Side-chain recognition between a minibinder and a zinc resistance-associated protein

An arginine stood out in a loop near the C-terminus of the target, the zinc resistance-associated protein from Dokdonella. Its neighbourhood included other basic side chains and helices rich in alanine and leucine.

Target sequence: MKFVDKKLSVGLLVGALMGVGGAGLYAHAGHMDRHGMRAHGRHSTTGSPEELAQRARELGEHVCATINATVDCPVTAISDEAANDLDAMSASFQHGQEQLHDSLTAANFDRAGFARIQAGQASAIEASAIRYMQFLADAAAALSPEQRQMFSRKGHAEQ

The binder was a helical miniprotein of 94 residues, with this starting sequence: SYLEELLEIAEEIRENPDDPEIVREKAKEFARVLVRAFIAGEIDDLDWFFLVLLYVEGEYVYPDGIELDEEEREEFLRILDEQIELVREFIAEQ

Nothing was measured in a lab: the structures were predicted, and each outcome reflects how the model scored the interface. Every step made substitutions in the binder and was compared with the parent sequence, the best design up to that point.

Step 1. A27->Y/I39->S placed a large aromatic ring in helix 2 of the binder and exchanged a branched hydrocarbon for a small alcohol. The starting design had no reliable placement on the target, so the old residues had no assignable contacts. The variant scored below it. Its own placement was also uncertain, leaving no structural explanation.

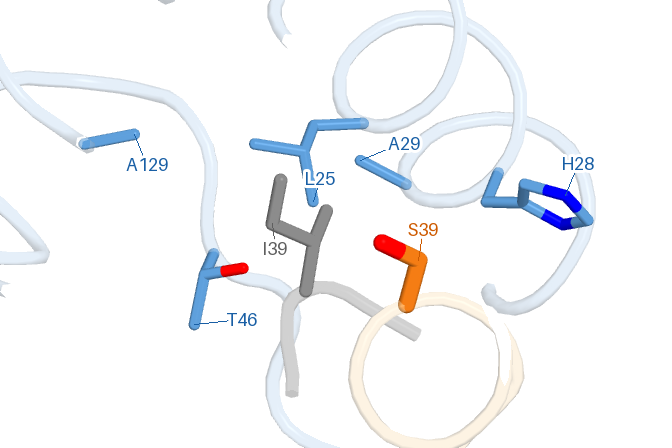
I39->S, with the old side chain in gray, the new one in orange, and target residues L25, H28, A29, T46 and A129 in blue. These views use one predicted model apiece and draw its polar contacts as dashes; the text counts only contacts that most of the models share.

Step 2. A31->M/D44->R lengthened a helix 2 side chain and reversed a charge in a loop, again at positions without known partners. This pair scored below the parent sequence. The model settled on no binding mode, and neither substitution could be singled out.

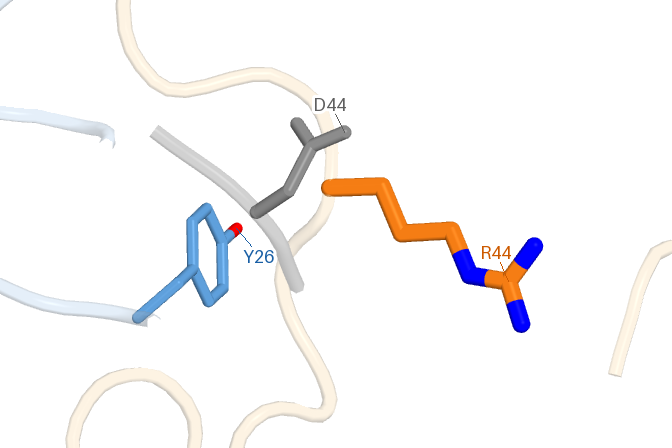
D44->R near target Y26, with the old binder laid onto the new pose.

Step 3. D44->P replaced the same loop aspartate with proline, which restricts the backbone. The result fell below the parent, and the starting design was retained. No dependable contacts emerged to account for the drop.

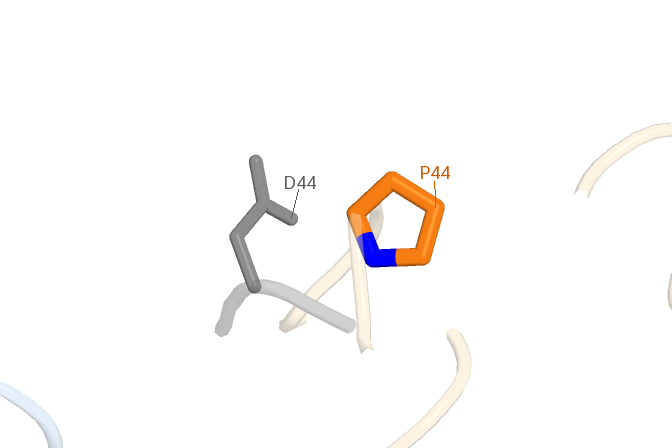
D44->P, with the old binder laid onto the new pose and no target residue close enough to draw.

Step 4. F50->E/Y55->F altered two helix 3 aromatics whose contacts were undefined, making one acidic and removing the other's hydroxyl. The variant scored far above the parent and took its place. In the now well-defined complex, E50 lay against target S152 and R153, forming a salt bridge with the arginine and a hydrogen bond to its backbone. F55 had no consistent partner. A polar side chain plausibly suited this target loop better than a phenyl ring, although the two substitutions were never separated.

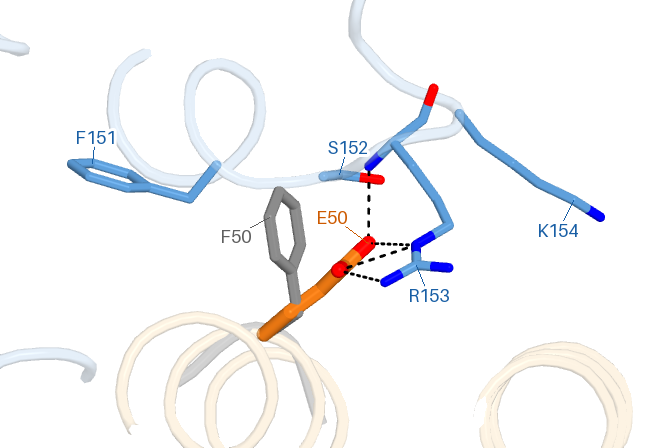
F50->E beside target F151, S152, R153 and K154.

Step 5. Y60->E put an acid in place of a helix 3 tyrosine that had rested on target K6. It scored above the parent and was carried forward. E60 formed a salt bridge with target R148, while the binder shifted and its Y2 left target H28. Charge complementarity with this basic patch was the likely benefit.

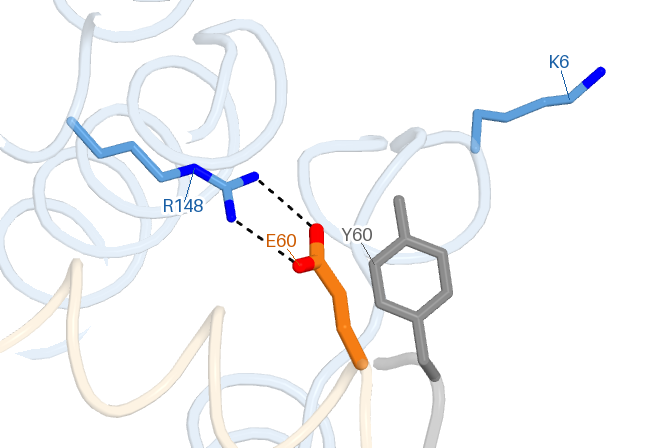
Y60->E with target K6 and R148.

Step 6. V35->L enlarged a helix 2 residue that touched target L17 and I130. The design scored about level with the parent and was not kept. With the binder repositioned, leucine met target A129 and I130, apparently trading one nonpolar contact for a comparable one.

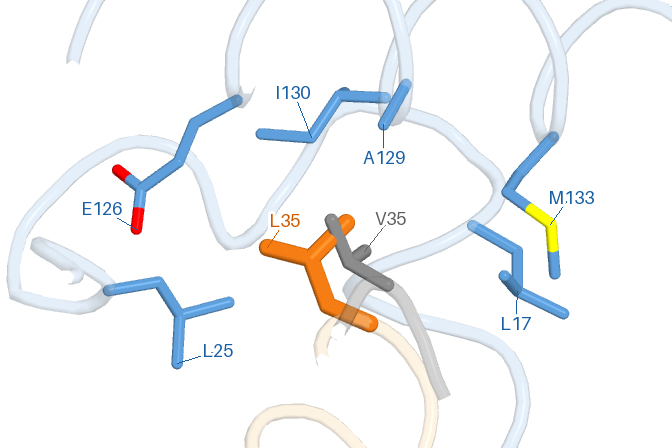
V35->L among target L17, L25, E126, A129, I130 and M133.

Step 7. W48->L/L53->I changed two hydrophobic residues of helix 3. The tryptophan had only grazed target M133 and L136, whereas L53 sat against target A140, R148 and F151. Scoring above the parent, this variant became the new parent sequence. L48 packed properly against M133 and L136, and I53 kept its predecessor's partners. Elsewhere, binder V35 replaced F38 against target M133, binder E57 paired with target R148, and binder E59 reached target L12. The smaller residue at 48 may have let the helices settle together, though I53 could also have contributed.

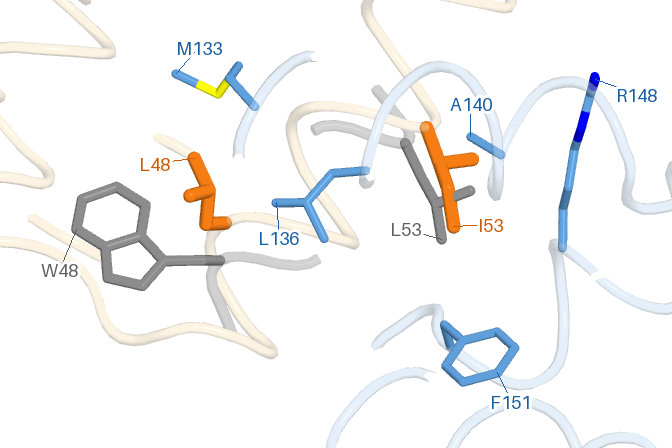
W48->L/L53->I against target M133, L136, A140, R148 and F151.

Step 8. L34->K/V56->I introduced a charge where leucine had touched target M133, and extra bulk where valine had covered target A137, A140 and A141. The pair scored far below the parent, and the binder could no longer be placed reliably. Burying a lysine and crowding the alanine surface were both plausible causes, but could not be told apart.

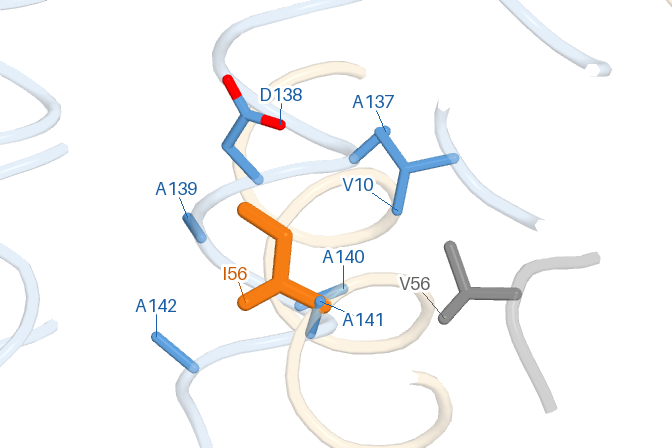
V56->I laid onto the earlier design's pose, near target V10 and A137 through A142.

Step 9. E50->R/E82->R reversed two charges. E50 had engaged target F151, S152 and R153, while E82 in helix 4 had brushed target S152 and K154. The score was essentially unchanged, and the parent stayed. In a shifted pose, R50 lay on target F151 and hydrogen-bonded to its backbone, and R82 found no lasting partner. The salt bridge from position 50 therefore seemed dispensable when another long polar side chain could hold the loop.

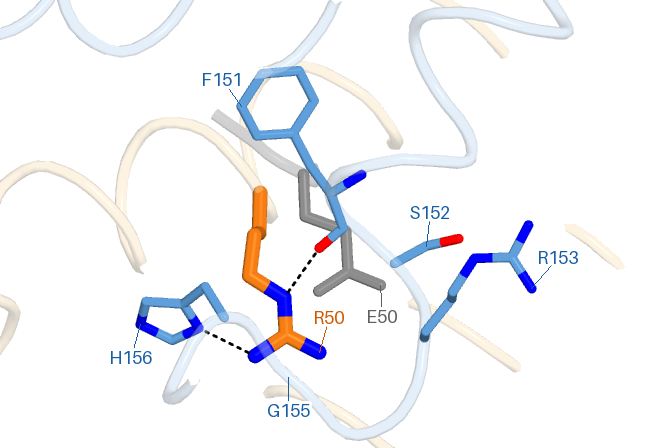
E50->R with target F151, S152, R153, G155 and H156.

Step 10. E50->R/F90->L combined the same reversal at the target loop with removal of a helix 4 ring that had leaned on target R153. The variant scored on a par with the parent and was set aside. R50 again bonded to the backbone of target F151, this time close to the like charge of R153, which L90 scarcely reached. The backbone bond may have helped offset that repulsion.

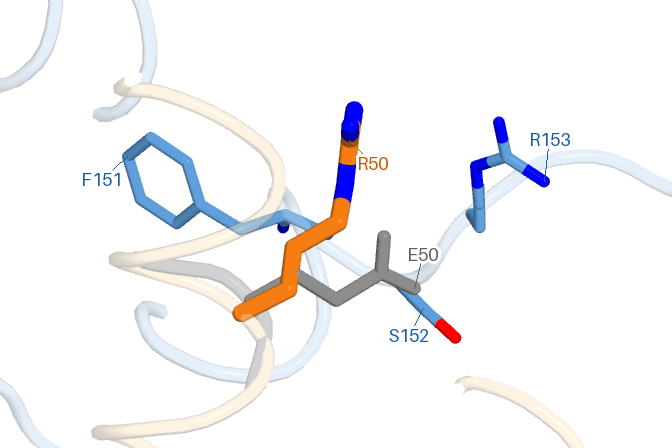
E50->R beside target F151, S152 and R153.

Step 11. E93->Y replaced a glutamate near the binder's C-terminus that had formed a salt bridge with target R153. It scored neither clearly above nor below the parent, which was retained. The tyrosine made no stable contact, and binder F90 also lost touch with R153. Other binder acids around that arginine probably made this bridge redundant.

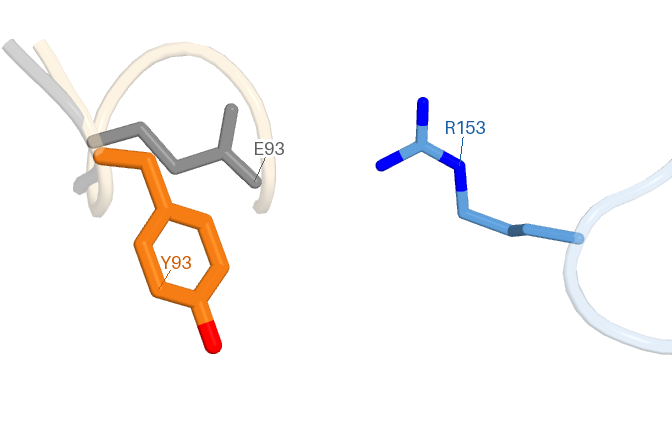
E93->Y with target R153.

Step 12. F49->Q put an amide in place of the helix 3 ring nestled among target V63, L136, A139, A140, L143 and F151. This single substitution scored far below the parent. Glutamine offered only a hydrogen bond to the backbone of F151, the binder moved, and its D45 lost hold of target Y132. A polar group appeared to be a poor exchange for filling this hydrophobic pocket.

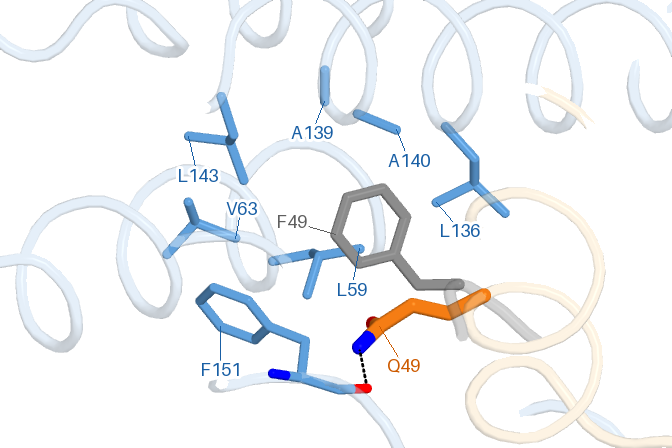
F49->Q among target L59, V63, L136, A139, A140, L143 and F151.

Step 13. E57->D/E59->R shortened the acid paired with target R148 and reversed the charge of a residue that lay on target S9 and L12, with a backbone hydrogen bond to S9. Together they scored below the parent. D57 kept the salt bridge but not the packing, and R59 moved to target V10. As the pose shifted, binder F49, I53 and V56 lost target L143, A140 and A137, respectively, suggesting that one or both substitutions had partly unseated helix 3.

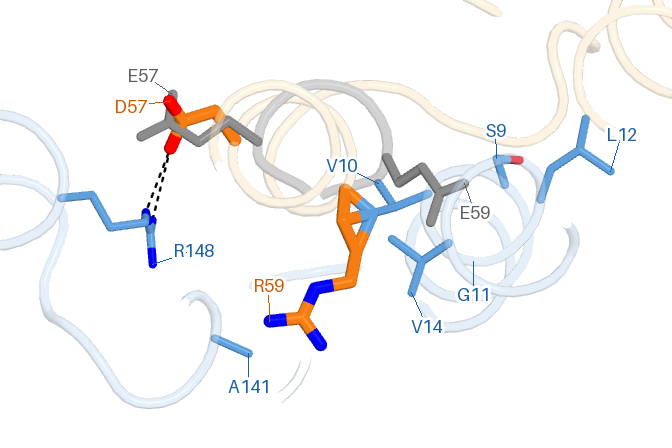
E57->D/E59->R with target S9, V10, G11, L12, V14, A141 and R148.

Step 14. F49->P/E72->Q exchanged the pocket phenylalanine for proline and neutralized a helix 4 glutamate that touched target K2. The design came in far below the parent, with no trustworthy binding mode. Proline was the likelier cause, since it would both vacate the pocket and disturb helix 3, but its effect was not isolated.

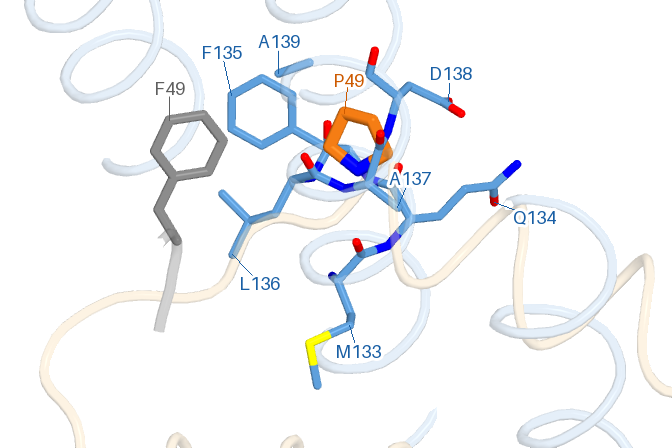
F49->P laid onto the earlier design's pose, near target M133 through A139.

Step 15. A31->V/F49->L enlarged a helix 2 alanine that had skimmed target L13, A16 and L17, and put leucine in the phenylalanine's pocket. The variant scored about even with the parent and was not adopted. V31 packed against target L13 and A16, while L49 retained only target L136 and F151. Unlike glutamine, leucine preserved nonpolar packing, which may have sufficed, although V31 could have masked a loss.

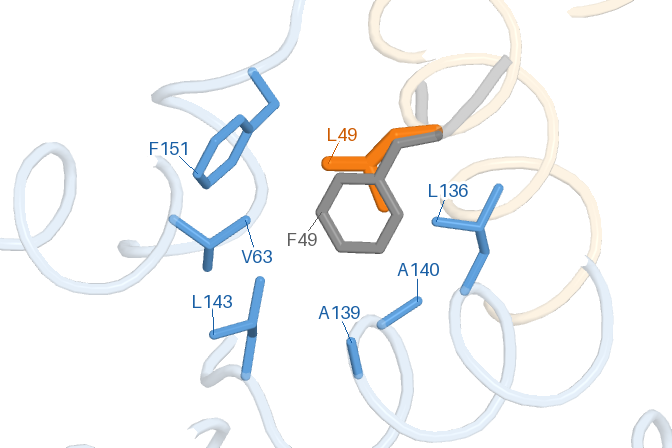
F49->L among target V63, L136, A139, A140, L143 and F151.

Step 16. V35->Y/E89->R placed a phenol where valine had met target L17, I130 and M133, and reversed a helix 4 charge paired with target R153. The outcome was a score below the parent's. Y35 added target V20 and A129 to its neighbours, but R89 only glanced off target E158. Target R153 also lost its backbone bond with binder E50 and its packing with binder L86. Disruption around the arginine may have been responsible, as may the bulk of the tyrosine.

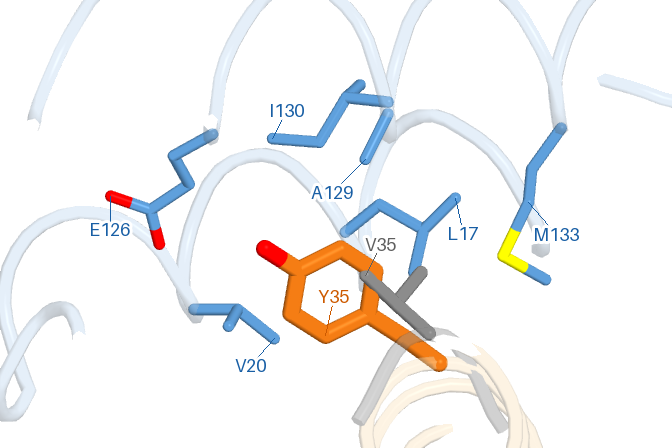
V35->Y among target L17, V20, E126, A129, I130 and M133.

Step 17. V35->L/F90->L put leucine both at the valine facing target L17, I130 and M133 and at the ring resting on target R153. The combination scored level with the parent, which remained in place. L35 extended to target V20 and A129, and binder R36 paired with target E126. However, L90 hardly touched R153, and binder E50 lost its salt bridge there, so gains and losses may have cancelled.

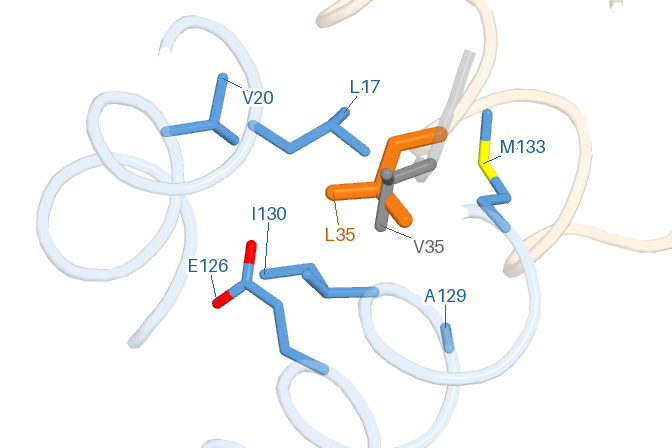
V35->L among target L17, V20, E126, A129, I130 and M133.

The best design overall was that of step 7, carrying W48->L/F50->E/L53->I/Y55->F/Y60->E. It scored far above the start and had a confidently predicted interface.

Final sequence: SYLEELLEIAEEIRENPDDPEIVREKAKEFARVLVRAFIAGEIDDLDLFELVILFVEGEEVYPDGIELDEEEREEFLRILDEQIELVREFIAEQ

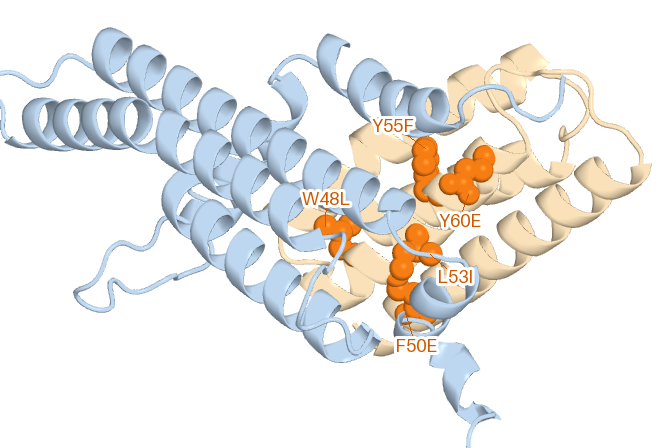
The whole final complex, with the target in pale blue, the binder in pale orange, and side chains that differ from the start as orange spheres.

The predictions favored a binder that presented a hydrophobic face of helix 3 with polar edges. Position 49 needed a nonpolar side chain for the pocket around target L136 and F151: phenylalanine filled it, and leucine was tolerated alongside V31. Modest aliphatic residues at binder positions 48, 52, 53 and 56 covered the target helix from M133 to A141. Binder L34, V35, F38 and I39 extended that surface from helix 2, with leucine serving about as well as valine at 35.

At the edges, the model preferred glutamate to tyrosine at 60, where it joined binder E57 opposite target R148. It accepted either glutamate or arginine at 50, each able to bond to the target loop's backbone. Binder acids surrounded target R153, although the one at 93 was expendable. The clearest thing to avoid for predicted binding was a polar residue such as glutamine at 49. Proline there, lysine at 34 with isoleucine at 56, aspartate at 57 with arginine at 59, and tyrosine at 35 with arginine at 89 were also disfavored, on the evidence of paired substitutions.